Engineer: The target is a 2OG-Fe(II) oxygenase from Tateyamaria: MDHIIDLDRYPLHMPHSADWEALVAQCKAGLARDGLFNLPGFMQPTALADVLEHVHPRMETESFHHRRAHNIYFKDAVEGLAPDDPALKKVETANHTLCHDQMRGTALDHLYLWPEFATFLAAVMDKPQLFTMDDALAGLNVLEYRPGEALNWHFDRSIFTTTLLLQEASAGGHFEYVKDLRSEDDPNHAGIADLLEGRIAPTTLIQSAGTLNVFLGLNTAHRVSTVGPGTSRIVAVLSHYDSPGRAFTAEEQMGFFGRVA

The starting nanobody, numbered sequentially, is: QVQLVESGGGLVQSGDSLRLSCTASGRPLSELEMGWYRQAPGKRRELVADITIRGKANYADSVKGRFTISRDNTKDTVYLQMNSLKPEDTAVYYCNAITDIRNFEYWGKGTQVTVSS

A model of the two together, with the target as the first chain:
């Protein structure tokens, strides 16, 4: 794994060592303070280059063009909002997706399946254990945002989301977020309206290729701004859950990926 | 495949009570956020109530205090207890589920509730 991950900076291979515990504590502090943490240079430059060499030609011929119109709630009706509320207006999210079965044997696949990676994430998230998905398509996804494409404002269904930036866009295409914009007890419709209408400014996260990002997406509003002209944004999403055997149904695979495996 | 099957609809009189059930198969109910929607003739489908995976319930203003949503994960069933029914509650009632992994949505085929005066 030392040829894939910078283990000198990020000693994930040494669970419960002093350096490992210090890293876990640092990441926990980042989650508490900012709602996320970033590990720049997490992936070794040579491993990153090899991943991109695998990804680029497959994005042209084998990717699924994912498009979905949605609002920040992913719902047509929300308690406390009129049917014509501006927050319910749908806006398109679009990208090009490679699925886990198209990434087998890459450095990303090795990282995703590396038990010490799941152990590290579990420690940072205060979970006894985390598991990779038992799904041929969904556990590891690589998403390309081409010029004119974006990931619109939303909240995740998962408490946290793990991403690795593979390629920076030349213009736009930045991760933007507002920490704790909602909670289980407070949907904060007013605060969400303030964000969508530009009355509050989100935080823009500038990331370099090879950066690991872990963020609390359940209650953090986030987006990827529209990619401008030039190079696309390419990001990996690595999905972990509290229980083993998590998978999509065939209908879900068809809906998200346009195929069943 | 996930399937949602509603039951318990029927014809009742104003002021009566009725209990709807929705049984899920294909995924455990513990993986689903559940909801009830209704659609009267010529109207848009509207939210009646929903309930999170952890059991937090939310209600449309028009049904607050009269309707109660609940879930029983051991039976893979969500319920809508409808008290003090009014003719305005007449609609087809649809069960809705949203997965906990991503925003994937399932709908039942609906059950008719008719409230006569």
């Amino acid at each position: 794994m030392d040829h894939i991950i910078d283990l000198d900076r990020y000693p994930l291979h040494m669970p419960h060592s002093a350096d490992w515990e210090a890293l876990v504590a640092q990441c926990k502090a980042g989650l508490a303070r900012d709602g996320l943490f970033n590990l720049p240079g997490f992936m070794q430059p040579t491993a990153l280059a090899d991943v991109l060499e695998h990804v680029h030609p497959r994005m042209e011929t084998e990717s699924f063009h994912h498009r979905r119109a949605h609002n920040i709630y992913f719902k047509d009706a929300v308690e406390g909002l009129a049917p014509d509320d501006p927050a319910l207006k749908k806006v398109e999210t679009a990208n090009h997706t490679l699925c886990h079965d198209q990434m087998r044997g890459t450095a990303l696949d090795h990282l995703y399946l590396w038990p010490e990676f799941a152990t590290f994430l579990a420690a940072v998230m205060d979970k006894p254990q985390l598991f990779t998905m038992d799904d041929a398509l969904a556990g590891l996804n690589v998403l390309e945002y081409r010029p004119g494409e974006a990931l619109n404002w939303h909240f995740d269904r998962s408490i946290f989301t793990t991403t690795l930036l593979l390629q920076e866009a030349s213009a736009g295409g930045h991760f933007e977020y507002v920490k704790d914009l909602r909670s289980e007890d407070d949907p904060n419709h007013a605060g969400i309206a303030d964000l969508l209408e530009g009355r509050i400014a989100p935080t823009t996260l500038i990331q370099s290729a090879g950066t690991l990002n872990v963020f609390l997406g359940l209650n953090t509003a986030h987006r990827v701004s529209t990619v401008g002209p030039g190079t696309s944004r390419i990001v990996a999403v690595l999905s972990h859950y509290d229980s083993p055997g998590r998978a999509f149904t065939a209908e879900e695979q068809m809906g998200f990926f346009g195929r069943v495996a | 495949q996930v399937q949602l099957v509603e039951s318990g609809g029927g014809l009742v009189q104003s002021g009566d009570s009725l209990r709807l059930s929705c049984t899920a198969s294909g995924r455990p109910l513990s993986e689903l956020e559940m909801g009830w929607y209704r659609q009267a003739p010529g109207k848009r489908r509207e939210l009646v109530a929903d309930i999170t995976i952890r059991g937090k319930a939310n209600y449309a203003d028009s049904v607050k205090g009269r309707f109660t949503i609940s879930r029983d994960n051991t039976k893979d069933t969500v319920y809508l207890q409808m008290n003090s029914l009014k003719p305005e509650d007449t609609a087809v009632y649809y069960c809705n589920a949203i997965t906990d992994i991503r925003n994937f949505e399932y709908w039942g085929k609906g059950t008719q509730v008719t409230v006569s005066s």

Analyst: All structures and binding outcomes here are computational predictions, not measurements.

Engineer: What do I98→P, I101→L and R102→K do in the nanobody's CDR3?

Analyst: They bring a large predicted loss, with no reliable pose. I101 originally rests against target Y241, R246 and F248, while R102 hydrogen-bonds to target N141 and lies against F248 and F256. Leucine branches differently, lysine lacks arginine's flat, hydrogen-bonding tip, and proline constrains the backbone. Any of these could disturb the loop.

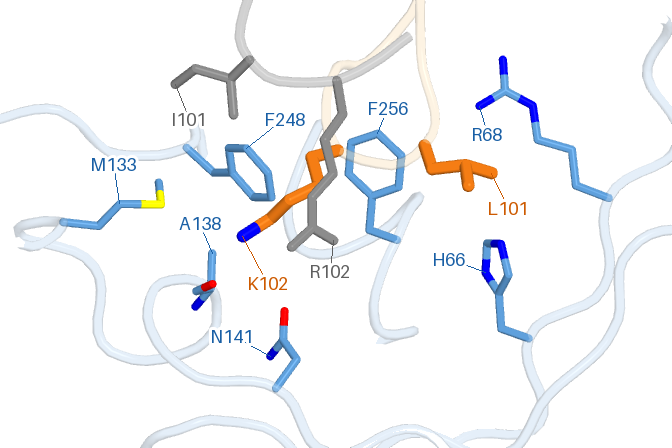
I101→L and R102→K near target N141, F248 and F256, overlaid on the earlier pose, with old side chains gray, new ones orange and target residues blue. The close-ups each come from a single predicted structure, whose polar contacts are dashed; the text counts only contacts that most of the models share.

Engineer: What about I98→V with T99→I, also in CDR3?

Analyst: Predicted affinity decreases sharply. V98 sits closer against target R157, but position 99 trades its backbone hydrogen bond to R157 for contact with target E252 and F256. Binder I101 also loses contact with target R246. The extra bulk at 99 may displace the loop.

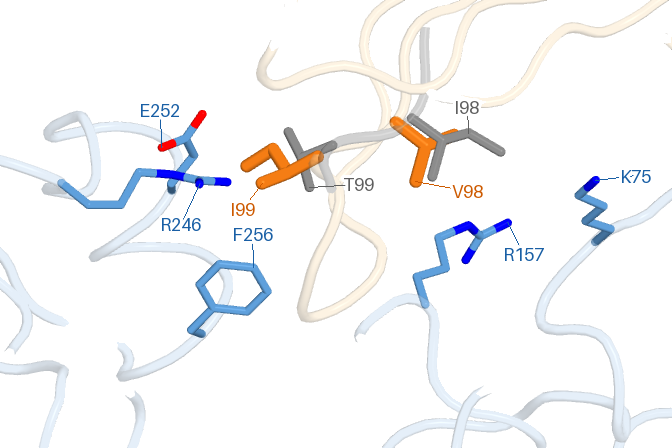
T99→I and I98→V near target R157, E252 and F256.

Engineer: And E31→P and E33→I in CDR1, with D50→G in CDR2?

Analyst: That is expected to hurt badly, and the mutant has no dependable pose. All three original residues form salt bridges: E31 with target R246, E33 with target K75 and R157, and D50 with K75. Removing these acids probably leaves the target's positive charges without partners.

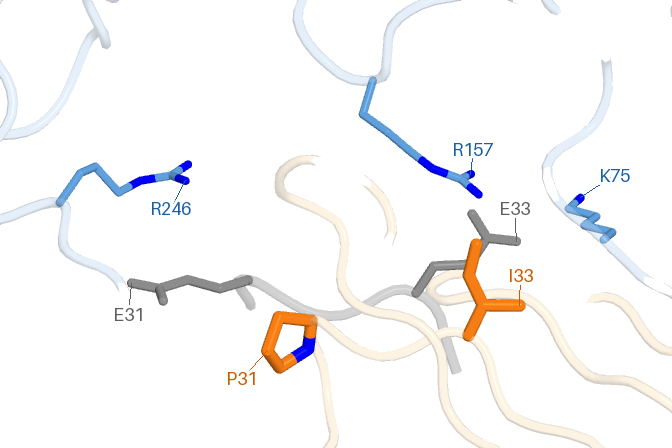
E33→I and E31→P near target K75, R157 and R246.

Engineer: How do G26→S, Y59→N and Y106→N fare, one in each CDR?

Analyst: They give a predicted gain and become the running best. S26 makes no stable contact, N59 loses tyrosine's backbone hydrogen bond to target E79, and N106 loses the hydrogen bonds to target T249 and E252. Elsewhere, binder K56 gains a salt bridge to target D185, and binder L47 reaches E79. The local losses don't explain the gain, though a small repositioning might.

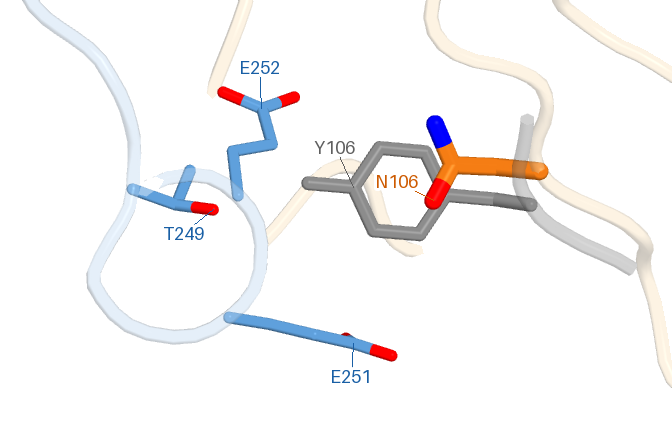
Y106→N near target T249, E251 and E252.

Engineer: On that background, what do N58→Q in CDR2 and D100→E in CDR3 do?

Analyst: The pair is computed to be favorable, so both carry forward. Each side chain grows by one carbon. Q58 just brushes target E79. E100 keeps the salt bridge to target R246 and now lies against S158 and Y241 instead of R157. Binder R27 also no longer sits near the like-charged R246. The longer acid may fit better, though its effect isn't isolated.

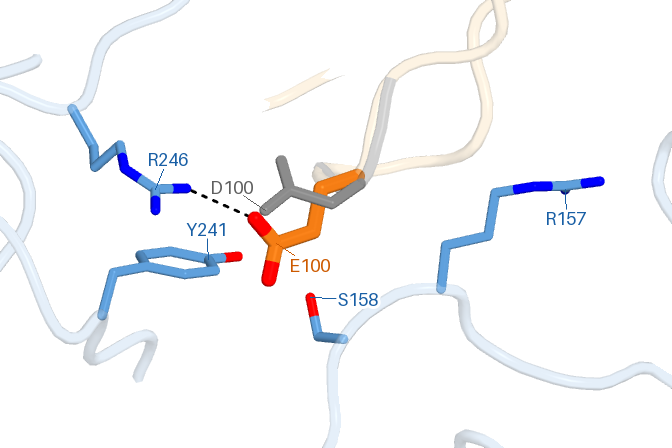
D100→E near target R157, S158, Y241 and R246.

Engineer: What happens with R54→K and N59→Y in CDR2, plus I101→V?

Analyst: They are predicted to be very harmful. Y59 recovers its backbone bond to target E79. However, R54 lay against target I159 and L218, whereas K54 only grazes I159. V101 keeps target M133, Y241 and F248 but loses R246. The smaller side chains plausibly loosen the fit.

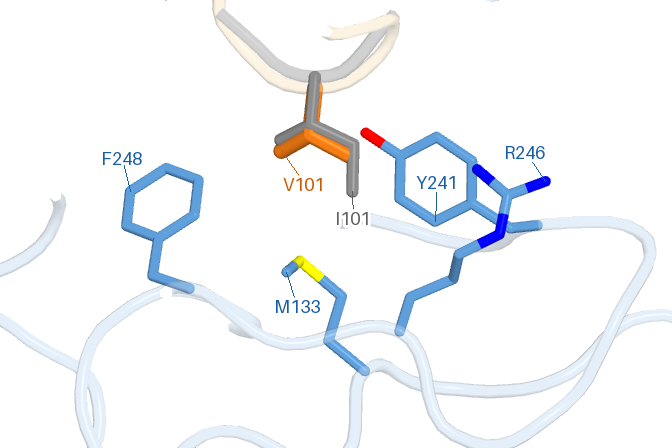
I101→V near target M133, Y241, R246 and F248.

Engineer: How about R27→M in CDR1 with I53→E in CDR2?

Analyst: The predicted loss is large, and the pose becomes uncertain. R27 hydrogen-bonds to the backbone of target A247 and forms a salt bridge with E252, and methionine can replace neither interaction. I53 only skims target R157, but a new charge there could also contribute.

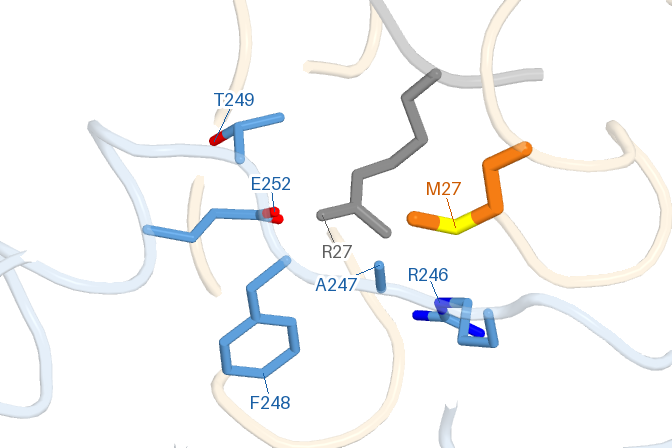
R27→M near target A247 and E252.

Engineer: And S26→G with R27→K in CDR1?

Analyst: Predicted affinity increases, making this the running best. Position 26 returns to glycine and still only brushes target T249. K27 preserves arginine's interactions with target A247 and E252, so either positive side chain can serve. Binder E100 gains a hydrogen bond to target S158, while binder Q1 loses one to T249. These small shifts don't clearly explain the gain.

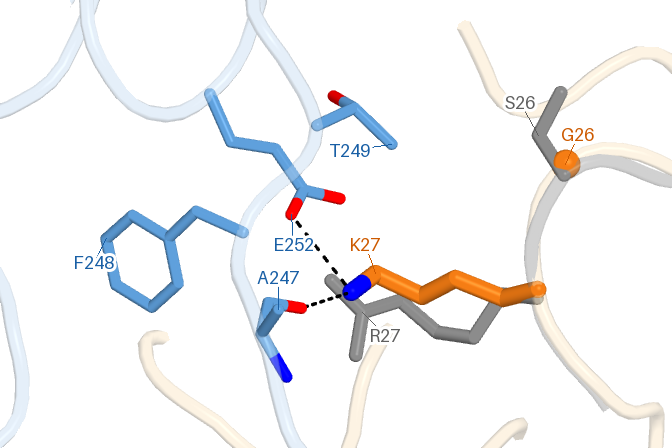
R27→K and S26→G near target A247, T249 and E252.

Engineer: What comes of combining R54→K, T99→I and I101→T?

Analyst: The combination is computed to be strongly unfavorable, with no trustworthy pose. In the running best, R54 hydrogen-bonds to the backbone of target R157, T99 makes only light contacts, and I101 nestles against target M133, Y241 and F248. Polar threonine probably suits that greasy patch poorly, but both other mutations also appeared in earlier losses.

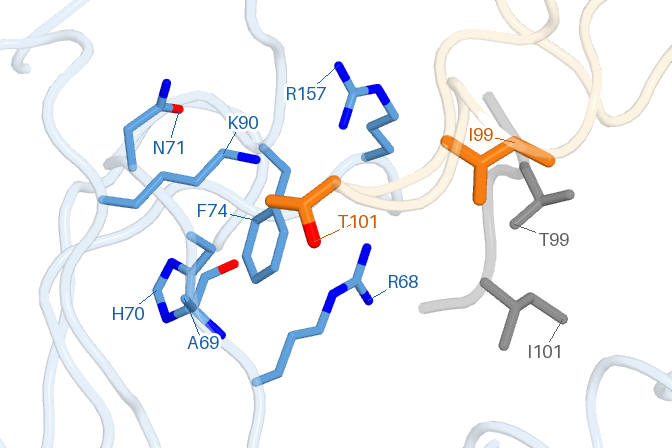
I101→T and T99→I overlaid on the earlier pose, with target R68, F74 and R157.

Engineer: What about Q58→N and E100→D, along with N103→S in CDR3?

Analyst: Predicted affinity falls steeply, and the nanobody docks differently. Position 58 still only brushes target E79. D100 finds hydrogen bonds to target R68 and R157, but loses the R246 salt bridge and approaches the like-charged D156. S103 keeps its backbone bond to R68 while losing asparagine's contact with target F74 and hydrogen bond to R157. Earlier designs accommodated N58 and D100, which casts suspicion on the serine.

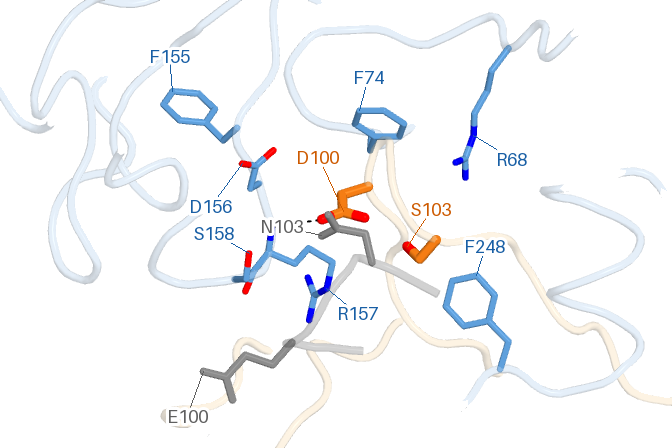
E100→D and N103→S near target R68, F74, D156 and R157, with the old binder overlaid on the new pose.

Engineer: How does K27→L with N103→D turn out?

Analyst: It is expected to hurt greatly, and no convincing pose emerges. Leucine cannot supply K27's bonds to target A247 and E252. Aspartate resembles N103 in shape, but may be costly to bury beside target F74, even with R157 nearby. Either could be responsible.

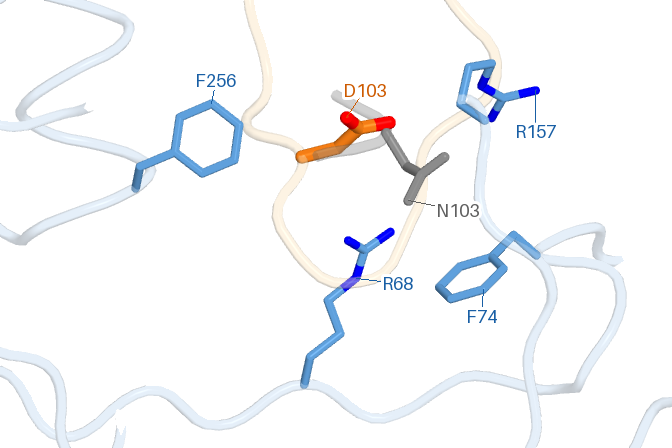
N103→D near target R68, F74 and R157.

Engineer: And R102→Y with N103→W?

Analyst: That is another large predicted loss without a reliable pose. Both original residues bond through their backbones to target R68, and they also hydrogen-bond to target N141 and R157, respectively. Although target F74, F248 and F256 offer aromatic neighbors, the bulky rings may not fit this polar network.

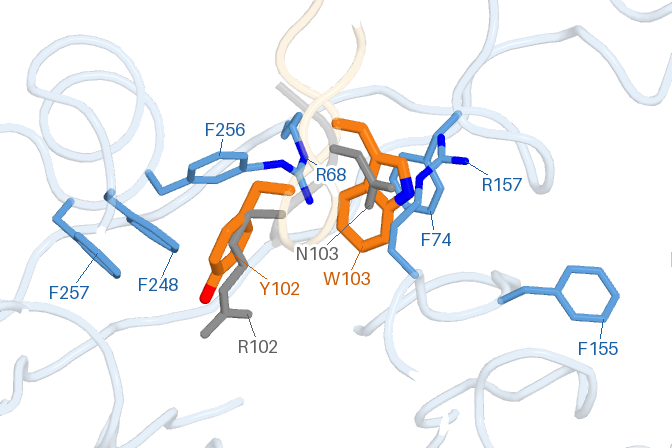
R102→Y and N103→W near target R68, F74, F248 and F256.

Engineer: What do I53→V and K56→S do in CDR2?

Analyst: They are predicted to be very harmful, leaving the pose unresolved. I53 has little contact to lose, whereas K56 lies along target E184 and forms a salt bridge with D185. Short, neutral serine cannot match that, making it the likelier cause.

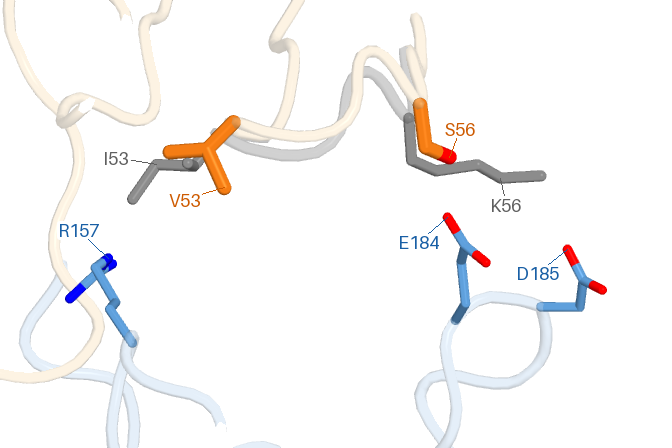
K56→S and I53→V overlaid on the earlier pose, near target R157, E184 and D185.

Engineer: What about K56→L with N59→R?

Analyst: Predicted affinity drops sharply, again without a credible pose. Leucine offers bulk but no charge for target E184 and D185. N59 only grazes target E79, and any attraction from arginine there doesn't rescue the mutant. Both losses involving position 56 suggest its charge matters, though neither isolates it.

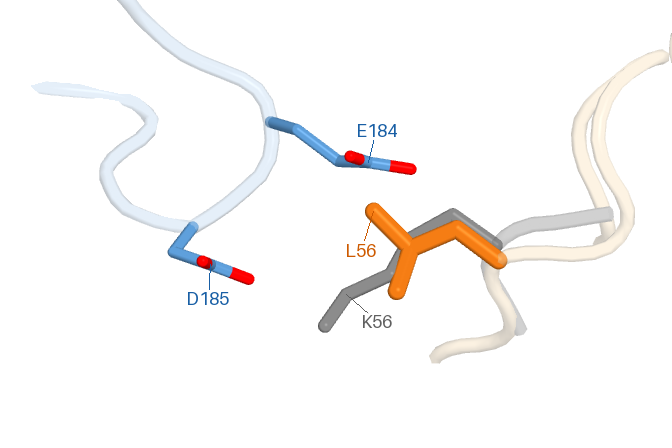
K56→L overlaid on the earlier pose, near target E184 and D185.

Engineer: And K27→R with R54→K?

Analyst: The swap is computed to be highly unfavorable, with no settled pose. Arginine at 27 made the same bonds as lysine in earlier designs, so suspicion falls on position 54. Every mutant carrying K54 fares badly, perhaps because lysine cannot reproduce arginine's fit against target R157, I159 and L218.

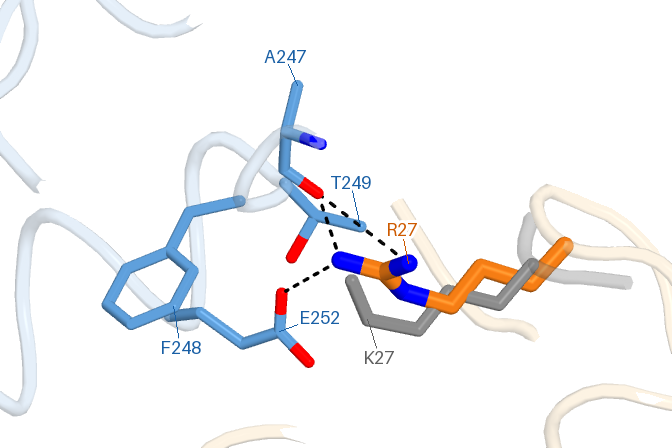
K27→R near target A247 and E252.

Engineer: Which design comes out best overall?

Analyst: The one carrying R27→K, N58→Q, Y59→N, D100→E and Y106→N. It has a large predicted gain over the start and a confidently modelled interface. Its sequence is: QVQLVESGGGLVQSGDSLRLSCTASGKPLSELEMGWYRQAPGKRRELVADITIRGKAQNADSVKGRFTISRDNTKDTVYLQMNSLKPEDTAVYYCNAITEIRNFENWGKGTQVTVSS

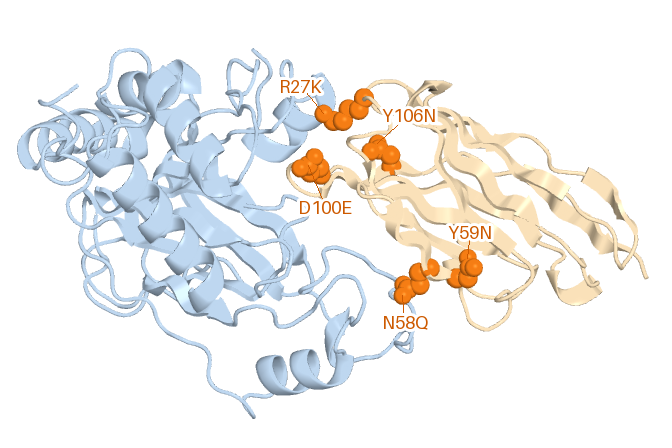
The final complex, with the target pale blue, the binder pale orange and side chains that differ from the start as orange spheres.

Engineer: So what does this target want from a binder?

Analyst: The predictions favor a closely fitted CDR3 surrounded by complementary charges. In that loop, they favor isoleucine at 101 against target M133, Y241 and F248, arginine at 102 reaching target N141, asparagine at 103 beside target F74 and R157, and phenylalanine at 104 against target F248 and F256.

Acids at binder 31, 33, 50 and 100 meet target K75, R157 and R246, with glutamate apparently preferred at 100. Positive residues at binder 27 and 56 meet target E252 and D185, while position 54 seems to need arginine itself. Binder 59 and 106 can do without tyrosine.

The predictions argue against removing those charges, placing isoleucine at 99, or reshaping 101 through 103, even conservatively. Because every mutant combines mutations, each single-position preference remains an inference.